The target was host nuclease inhibitor GamL.

Target sequence: MNAYQLQDYIEDQRIKQSDAELERQNWIDNRAEEILSEYPDGPESFAGFNLPESVRMGLYTSKAKDAYNEFITVMAWERAETEWNDKYGWAA

Starting minibinder sequence: QSRRRSARRSPRVRRAARAFAELLVRDVAGLTPRLPLAAFEAQGGYYRDEDERELYRDVLAELAA

Predicted complex (target, then binder):
């Protein structure tokens, strides 16, 4: 193998690695959006079914909504990564 | 067997769960931590599987302790 053939080979391997990482990220994003859509829309399902009205009204604050949305978003993406690694990650 | 390795041990997931639970207990609910824990345990709305339900419960229990 001459230097030009080696350089072409190395470049081809870089392209294959980039394509594989893009495929992984796209799969994870799509799966995470599926998982995210299955959570309840609001935080009330986690906290408030038998709580006093004044407490339940506090669950509709933008702070509570933002914290709930962050929690389920982080969980959905972490779950999707776990599923990818379990299905396609041969490091295990 | 290895059904929940990274989700169970993810510091990011636990931090986000705790941030939500702290708002619920300290800033929003205004009640003792035991009431939100009891309401969550009675709820049938745990989403995917036992591990997600256990994660939510453990975070609430840490705050109630």
């Amino acid at each position: 193998m001459n230097a030009y053939q080696l350089q072409d080979y190395i470049e081809d391997q870089r392209i294959k690695q980039s394509d594989a990482e893009l495929e992984r990220q796209n799969w994870i994003d799509n799966r995470a959006e599926e998982i995210l859509s299955e959570y309840p829309d609001g935080p009330e399902s986690f906290a408030g079914f038998n709580l006093p009205e004044s407490v339940r009204m506090g669950l509709y604050t933008s702070k509570a909504k933002d914290a709930y949305n962050e929690f389920i978003t982080v969980m959905a993406w972490e779950r999707a990564e776990t599923e990818w690694n379990d299905k396609y990650g041969w490091a295990a | 067997q290895s059904r929940r390795r990274s989700a169970r041990r993810s510091p990011r997931v636990r931090r986000a769960a705790r941030a939500f639970a702290e708002l619920l207990v300290r800033d929003v609910a205004g009640l003792t931590p035991r009431l939100p824990l009891a309401a969550f345990e009675a709820q049938g709305g745990y989403y995917r599987d036992e591990d997600e339900r256990e994660l939510y419960r453990d975070v609430l229990a840490e705050l109630a302790a």

All structures and binding outcomes described here were computed predictions, not measurements.

The first candidate was the A17L mutant, and honestly, its predicted binding looked like a wash. Ala17, in the binder's first helix, already rested against the target's Phe71. Leucine reached nothing new, while the binder's Phe20 lost its own contact with that ring. The starting design stayed the current lead.

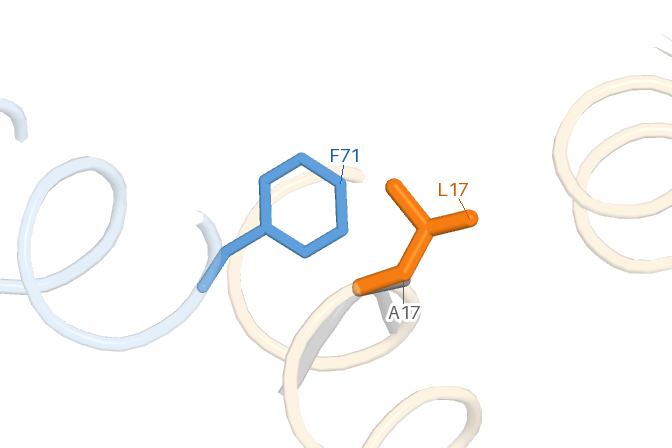
A17L beside target Phe71, with the old side chain in gray, the new one in orange and the target in blue. Throughout, dashed lines are the polar contacts of just the one model drawn; the text counts only contacts that most of the models share.

With A7H and Y56M together, the predicted interaction was essentially unaffected. In a binder loop, His7 settled against target Thr82, which alanine had only grazed. In the third helix, Met56 kept tyrosine's contact with target Phe71 but gave up Phe46. Gains and losses may have cancelled, or both may have been minor. Neither substitution was kept.

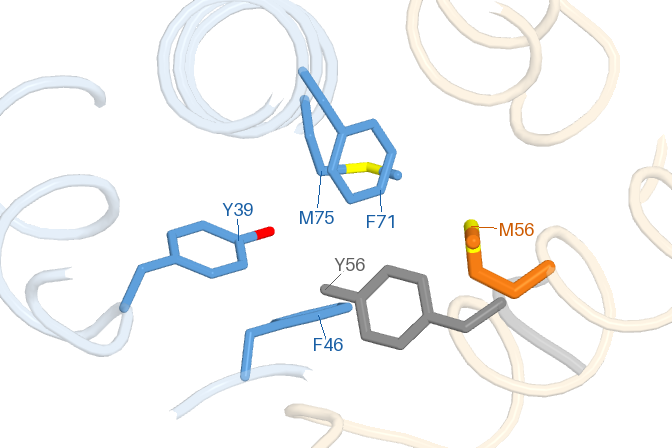
Y56M among target Tyr39, Phe46, Phe71 and Met75.

Next came the binder carrying F20A, which fell far short of the current lead in predicted binding. From the first helix, Phe20 had nestled among the target's Pro43, Phe46, Ala67, Tyr68 and Phe71. With alanine, the binder could not be placed reliably, presumably because a methyl group left this aromatic pocket unfilled.

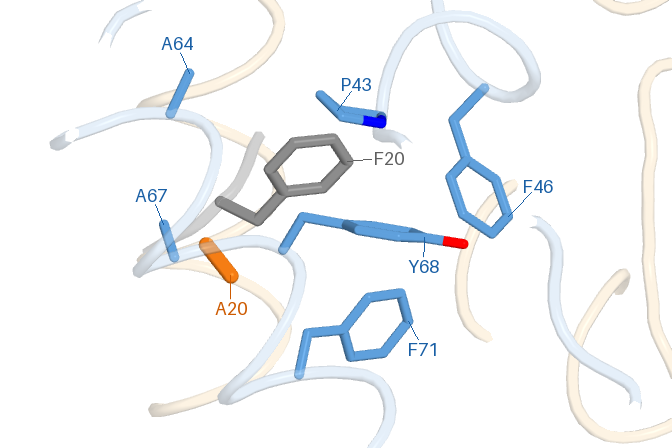
F20A laid onto the earlier design's pose, with target Pro43, Phe46, Ala64, Ala67, Tyr68 and Phe71.

For the candidate combining Y47F and Y56K, the predicted verdict was an impaired binder. The binder's loop residue Tyr47 had made no lasting target contact, whereas Tyr56 had leaned on target Phe46 and Phe71. A charged lysine beside those rings was a plausible cause, but the binding arrangement was uncertain and the substitutions came together.

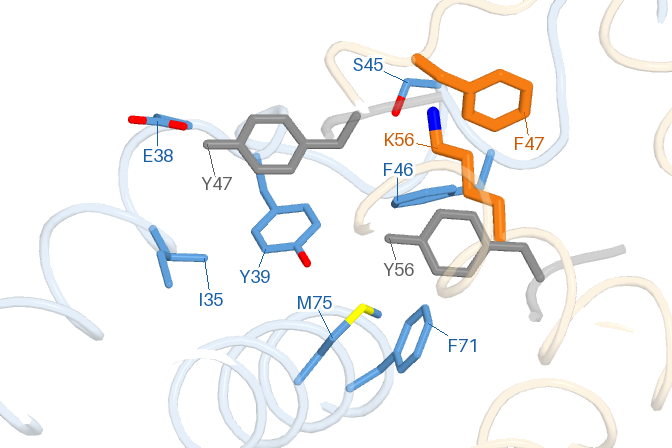
Y47F and Y56K laid onto the earlier design's pose, near target residues including Tyr39, Phe46 and Phe71.

When Y47A alone was engineered into the binder, the target was predicted to find it a much unchanged partner. Neither side chain engaged the target consistently. That the whole ring was dispensable suggested lysine had caused the previous drop. The starting design remained the current lead.

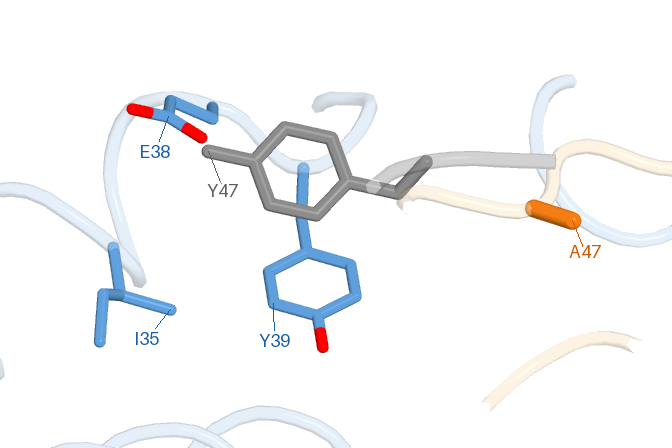
Y47A near target Ile35, Glu38 and Tyr39.

The L23R and A29P double mutant looked like a large improvement in predicted binding. Leu23, in the first helix, had lain against target Lys63. Arginine instead touched target Ala67 and formed a salt bridge with Glu70, a sensible job for a long side chain with a positive tip. Loop residue Pro29, like the alanine before it, only brushed target Val55, though it may have stiffened the loop. Neither substitution was tested alone, so the credit stayed shared. This candidate became the current lead.

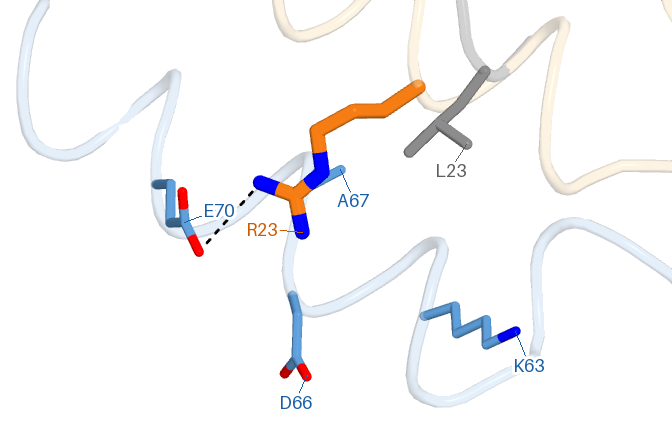
L23R with target Lys63, Asp66, Ala67 and Glu70.

With A17Y added, interaction with the target was predicted to be favoured. Tyrosine kept the contact with target Phe71 and extended to Phe46, which neither alanine nor leucine had reached. An aromatic ring spanning both phenylalanines seemed more useful than aliphatic bulk, although leucine had been tried in an earlier background. A17Y was carried forward.

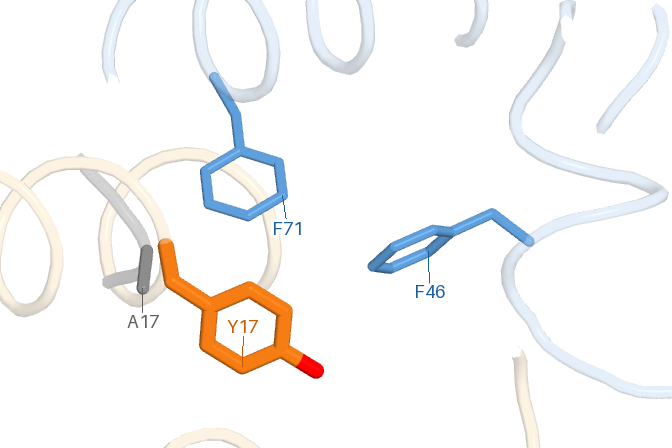
A17Y with target Phe46 and Phe71.

The candidate carrying F20P badly underperformed the current lead in modelled binding. The binder shifted, and position 20 left target Phe46, Ala67 and Tyr68 to sit against Glu70, Phe71 and Val74. As with alanine, losing the large ring probably emptied the pocket, and proline may also have distorted the first helix.

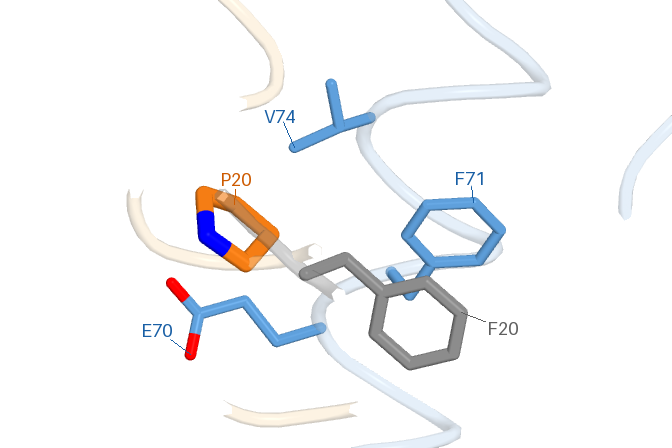
F20P with target Glu70, Phe71 and Val74, the old binder laid onto the new pose.

For A16L, the computed verdict was a weaker binder. In the first helix, Ala16 had touched target Val74, and leucine added Met75. However, binder Arg12 lost its packing against target Val74, and binder Val13 came away from target Glu78. The larger side chain may have crowded its neighbours out of a snug fit.

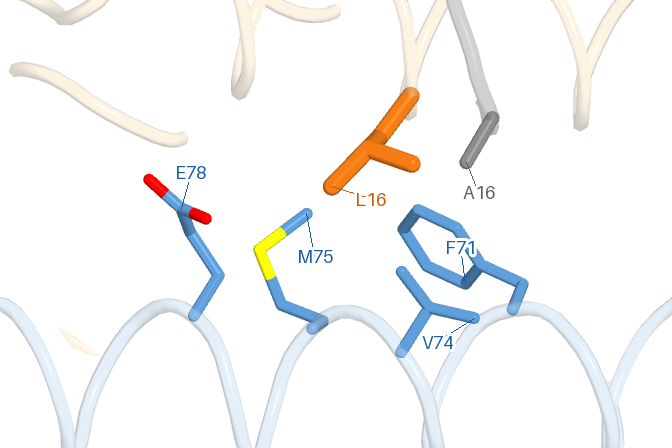
A16L among target Phe71, Val74, Met75 and Glu78.

With Y46D built in, the binder was predicted to be a looser partner. Its loop residue Tyr46 had packed against target Tyr39, Pro40 and Phe46, and hydrogen-bonded to the target backbone at Glu38 and Phe46. Aspartate held no stable contact, and the binder moved. A short, charged side chain apparently could not anchor the loop as the ring had.

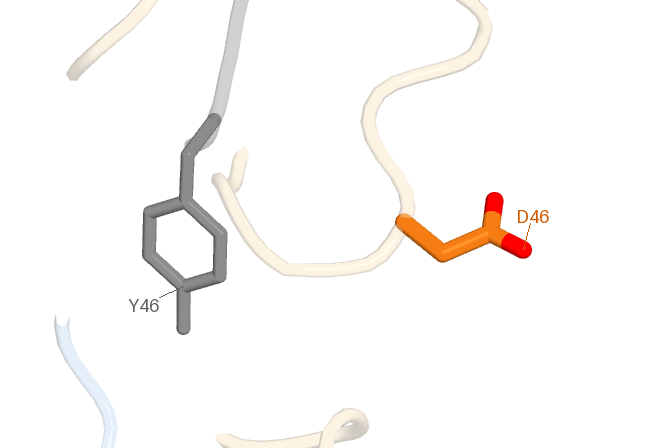
Y46D, with the old binder laid onto the new pose.

Honestly, the V13M mutant looked about level with the current lead in predicted binding. Methionine, in the first helix, kept valine's contacts with target Met75 and Glu78 and added Arg79. Elsewhere, the salt bridge from binder Arg5 to target Asp86 disappeared, perhaps offsetting the longer reach. Valine stayed.

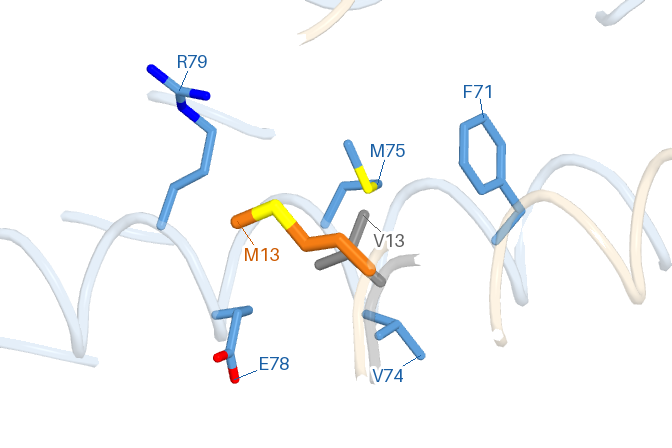
V13M with target Phe71, Val74, Met75, Glu78 and Arg79.

Under Q43K, the modelled interaction was largely unaffected. The loop glutamine had no regular partner on the target, and lysine merely skimmed target Phe49, so the added charge probably had little to act on. The substitution was not retained.

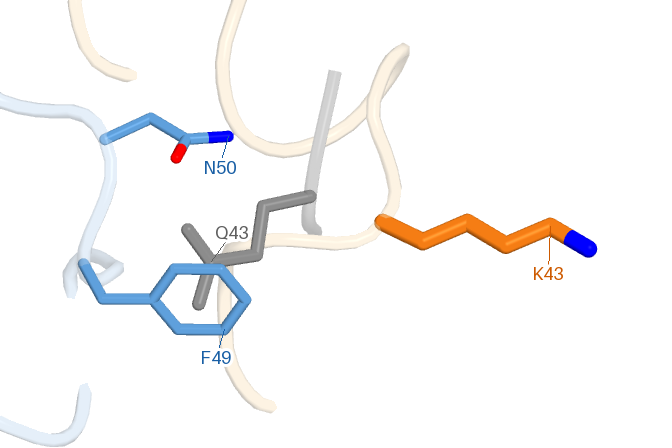
Q43K near target Phe49 and Asn50.

Next came the binder carrying P29L and A39Y, which underperformed the current lead in predicted binding. Both positions had been marginal to the interface. Leu29 now met target Val55, Gly58 and Leu59, and Tyr39, in the binder's second helix, met target Asn50 and Leu51. Meanwhile, binder Val28, Leu35 and Arg5 lost target Val55, Pro52 and Asp86, respectively. The new bulk may have displaced better contacts, but the blame could not be divided.

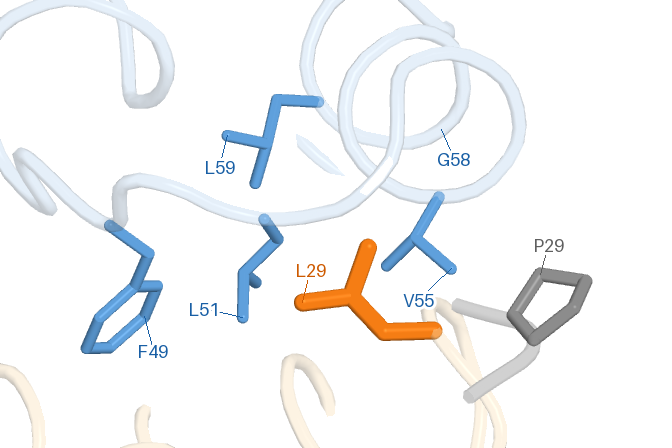
P29L with target Phe49, Leu51, Val55, Gly58 and Leu59.

For R8A, the predicted verdict was an improved binder. Neither arginine nor alanine at this loop position made a persistent contact with the target, so the contacts did not explain the gain. R8A joined the current lead.

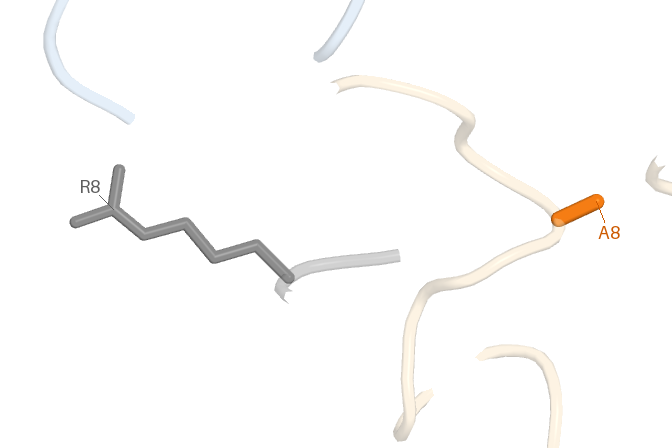
R8A, with the old binder laid onto the new pose.

Once E52G was introduced, the target was expected to find the binder a far looser partner. From the third helix, Glu52 had hydrogen-bonded to target Tyr39, packed against Tyr39 and Met75, and formed a salt bridge with Arg79. Glycine kept none of this, the binder shifted, and its Tyr46 lost part of its hold. Glycine's flexibility may also have weakened the helix.

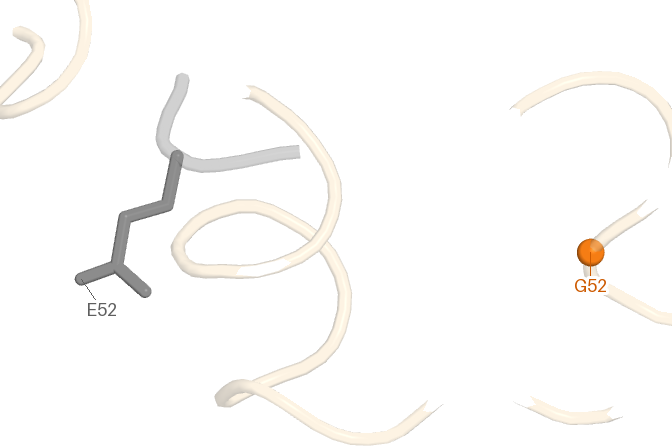
E52G, with the old binder laid onto the new pose.

The E52L mutant looked like a large step backward in predicted binding. Leucine still touched target Met75 but lost Tyr39 and Arg79. Since leucine suits helices well, the missing carboxylate, with its hydrogen bond and salt bridge, was the likeliest explanation for both results at this position.

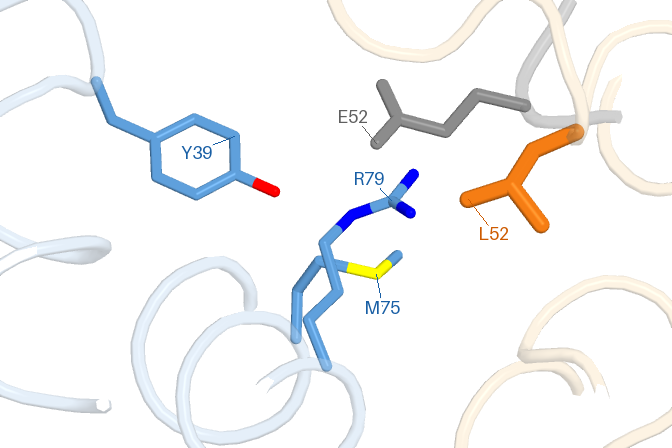
E52L with target Tyr39, Met75 and Arg79.

The best candidate overall carried R8A, A17Y, L23R and A29P, and was predicted to bind far better than the starting design.

Its sequence: QSRRRSAARSPRVRRAYRAFAERLVRDVPGLTPRLPLAAFEAQGGYYRDEDERELYRDVLAELAA

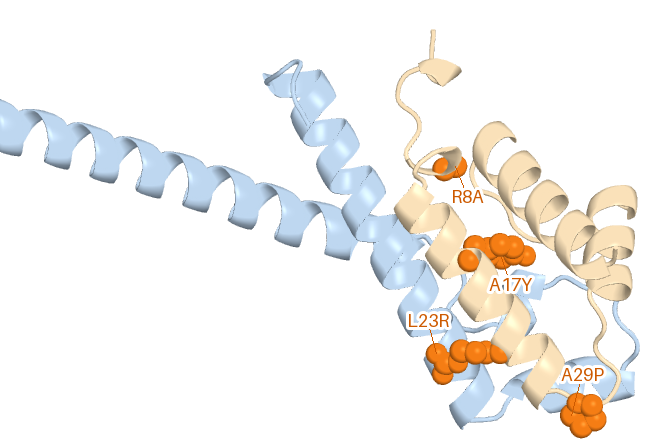
The final complex, with the target in pale blue, the binder in pale orange and the side chains that differ from the start as orange spheres.

For this target, the predictions favoured an aromatic core. The binder's Phe20 filled the pocket formed by target Phe46, Ala67, Tyr68 and Phe71, while binder Tyr17 and Tyr56 each spanned the two phenylalanines. Position 56 appeared to tolerate methionine but probably not lysine, though each came with a second substitution. The binder's Tyr46 supplied another aromatic anchor around target Tyr39 and Pro40.

Around that core, the predictions favoured matched charges: glutamate at binder position 52 for target Tyr39 and Arg79, and arginine at 23 for target Glu70, the latter tested only alongside proline at 29. Alanine was preferred to arginine at binder position 8 and to leucine at 16, while positions 13, 43 and 47 tolerated the substitutions tried. The things to avoid were removing the binder's rings at 20 or 46, losing its carboxylate at 52, and adding bulk at 16 or at 29 and 39 together, where new contacts came with the loss of existing ones.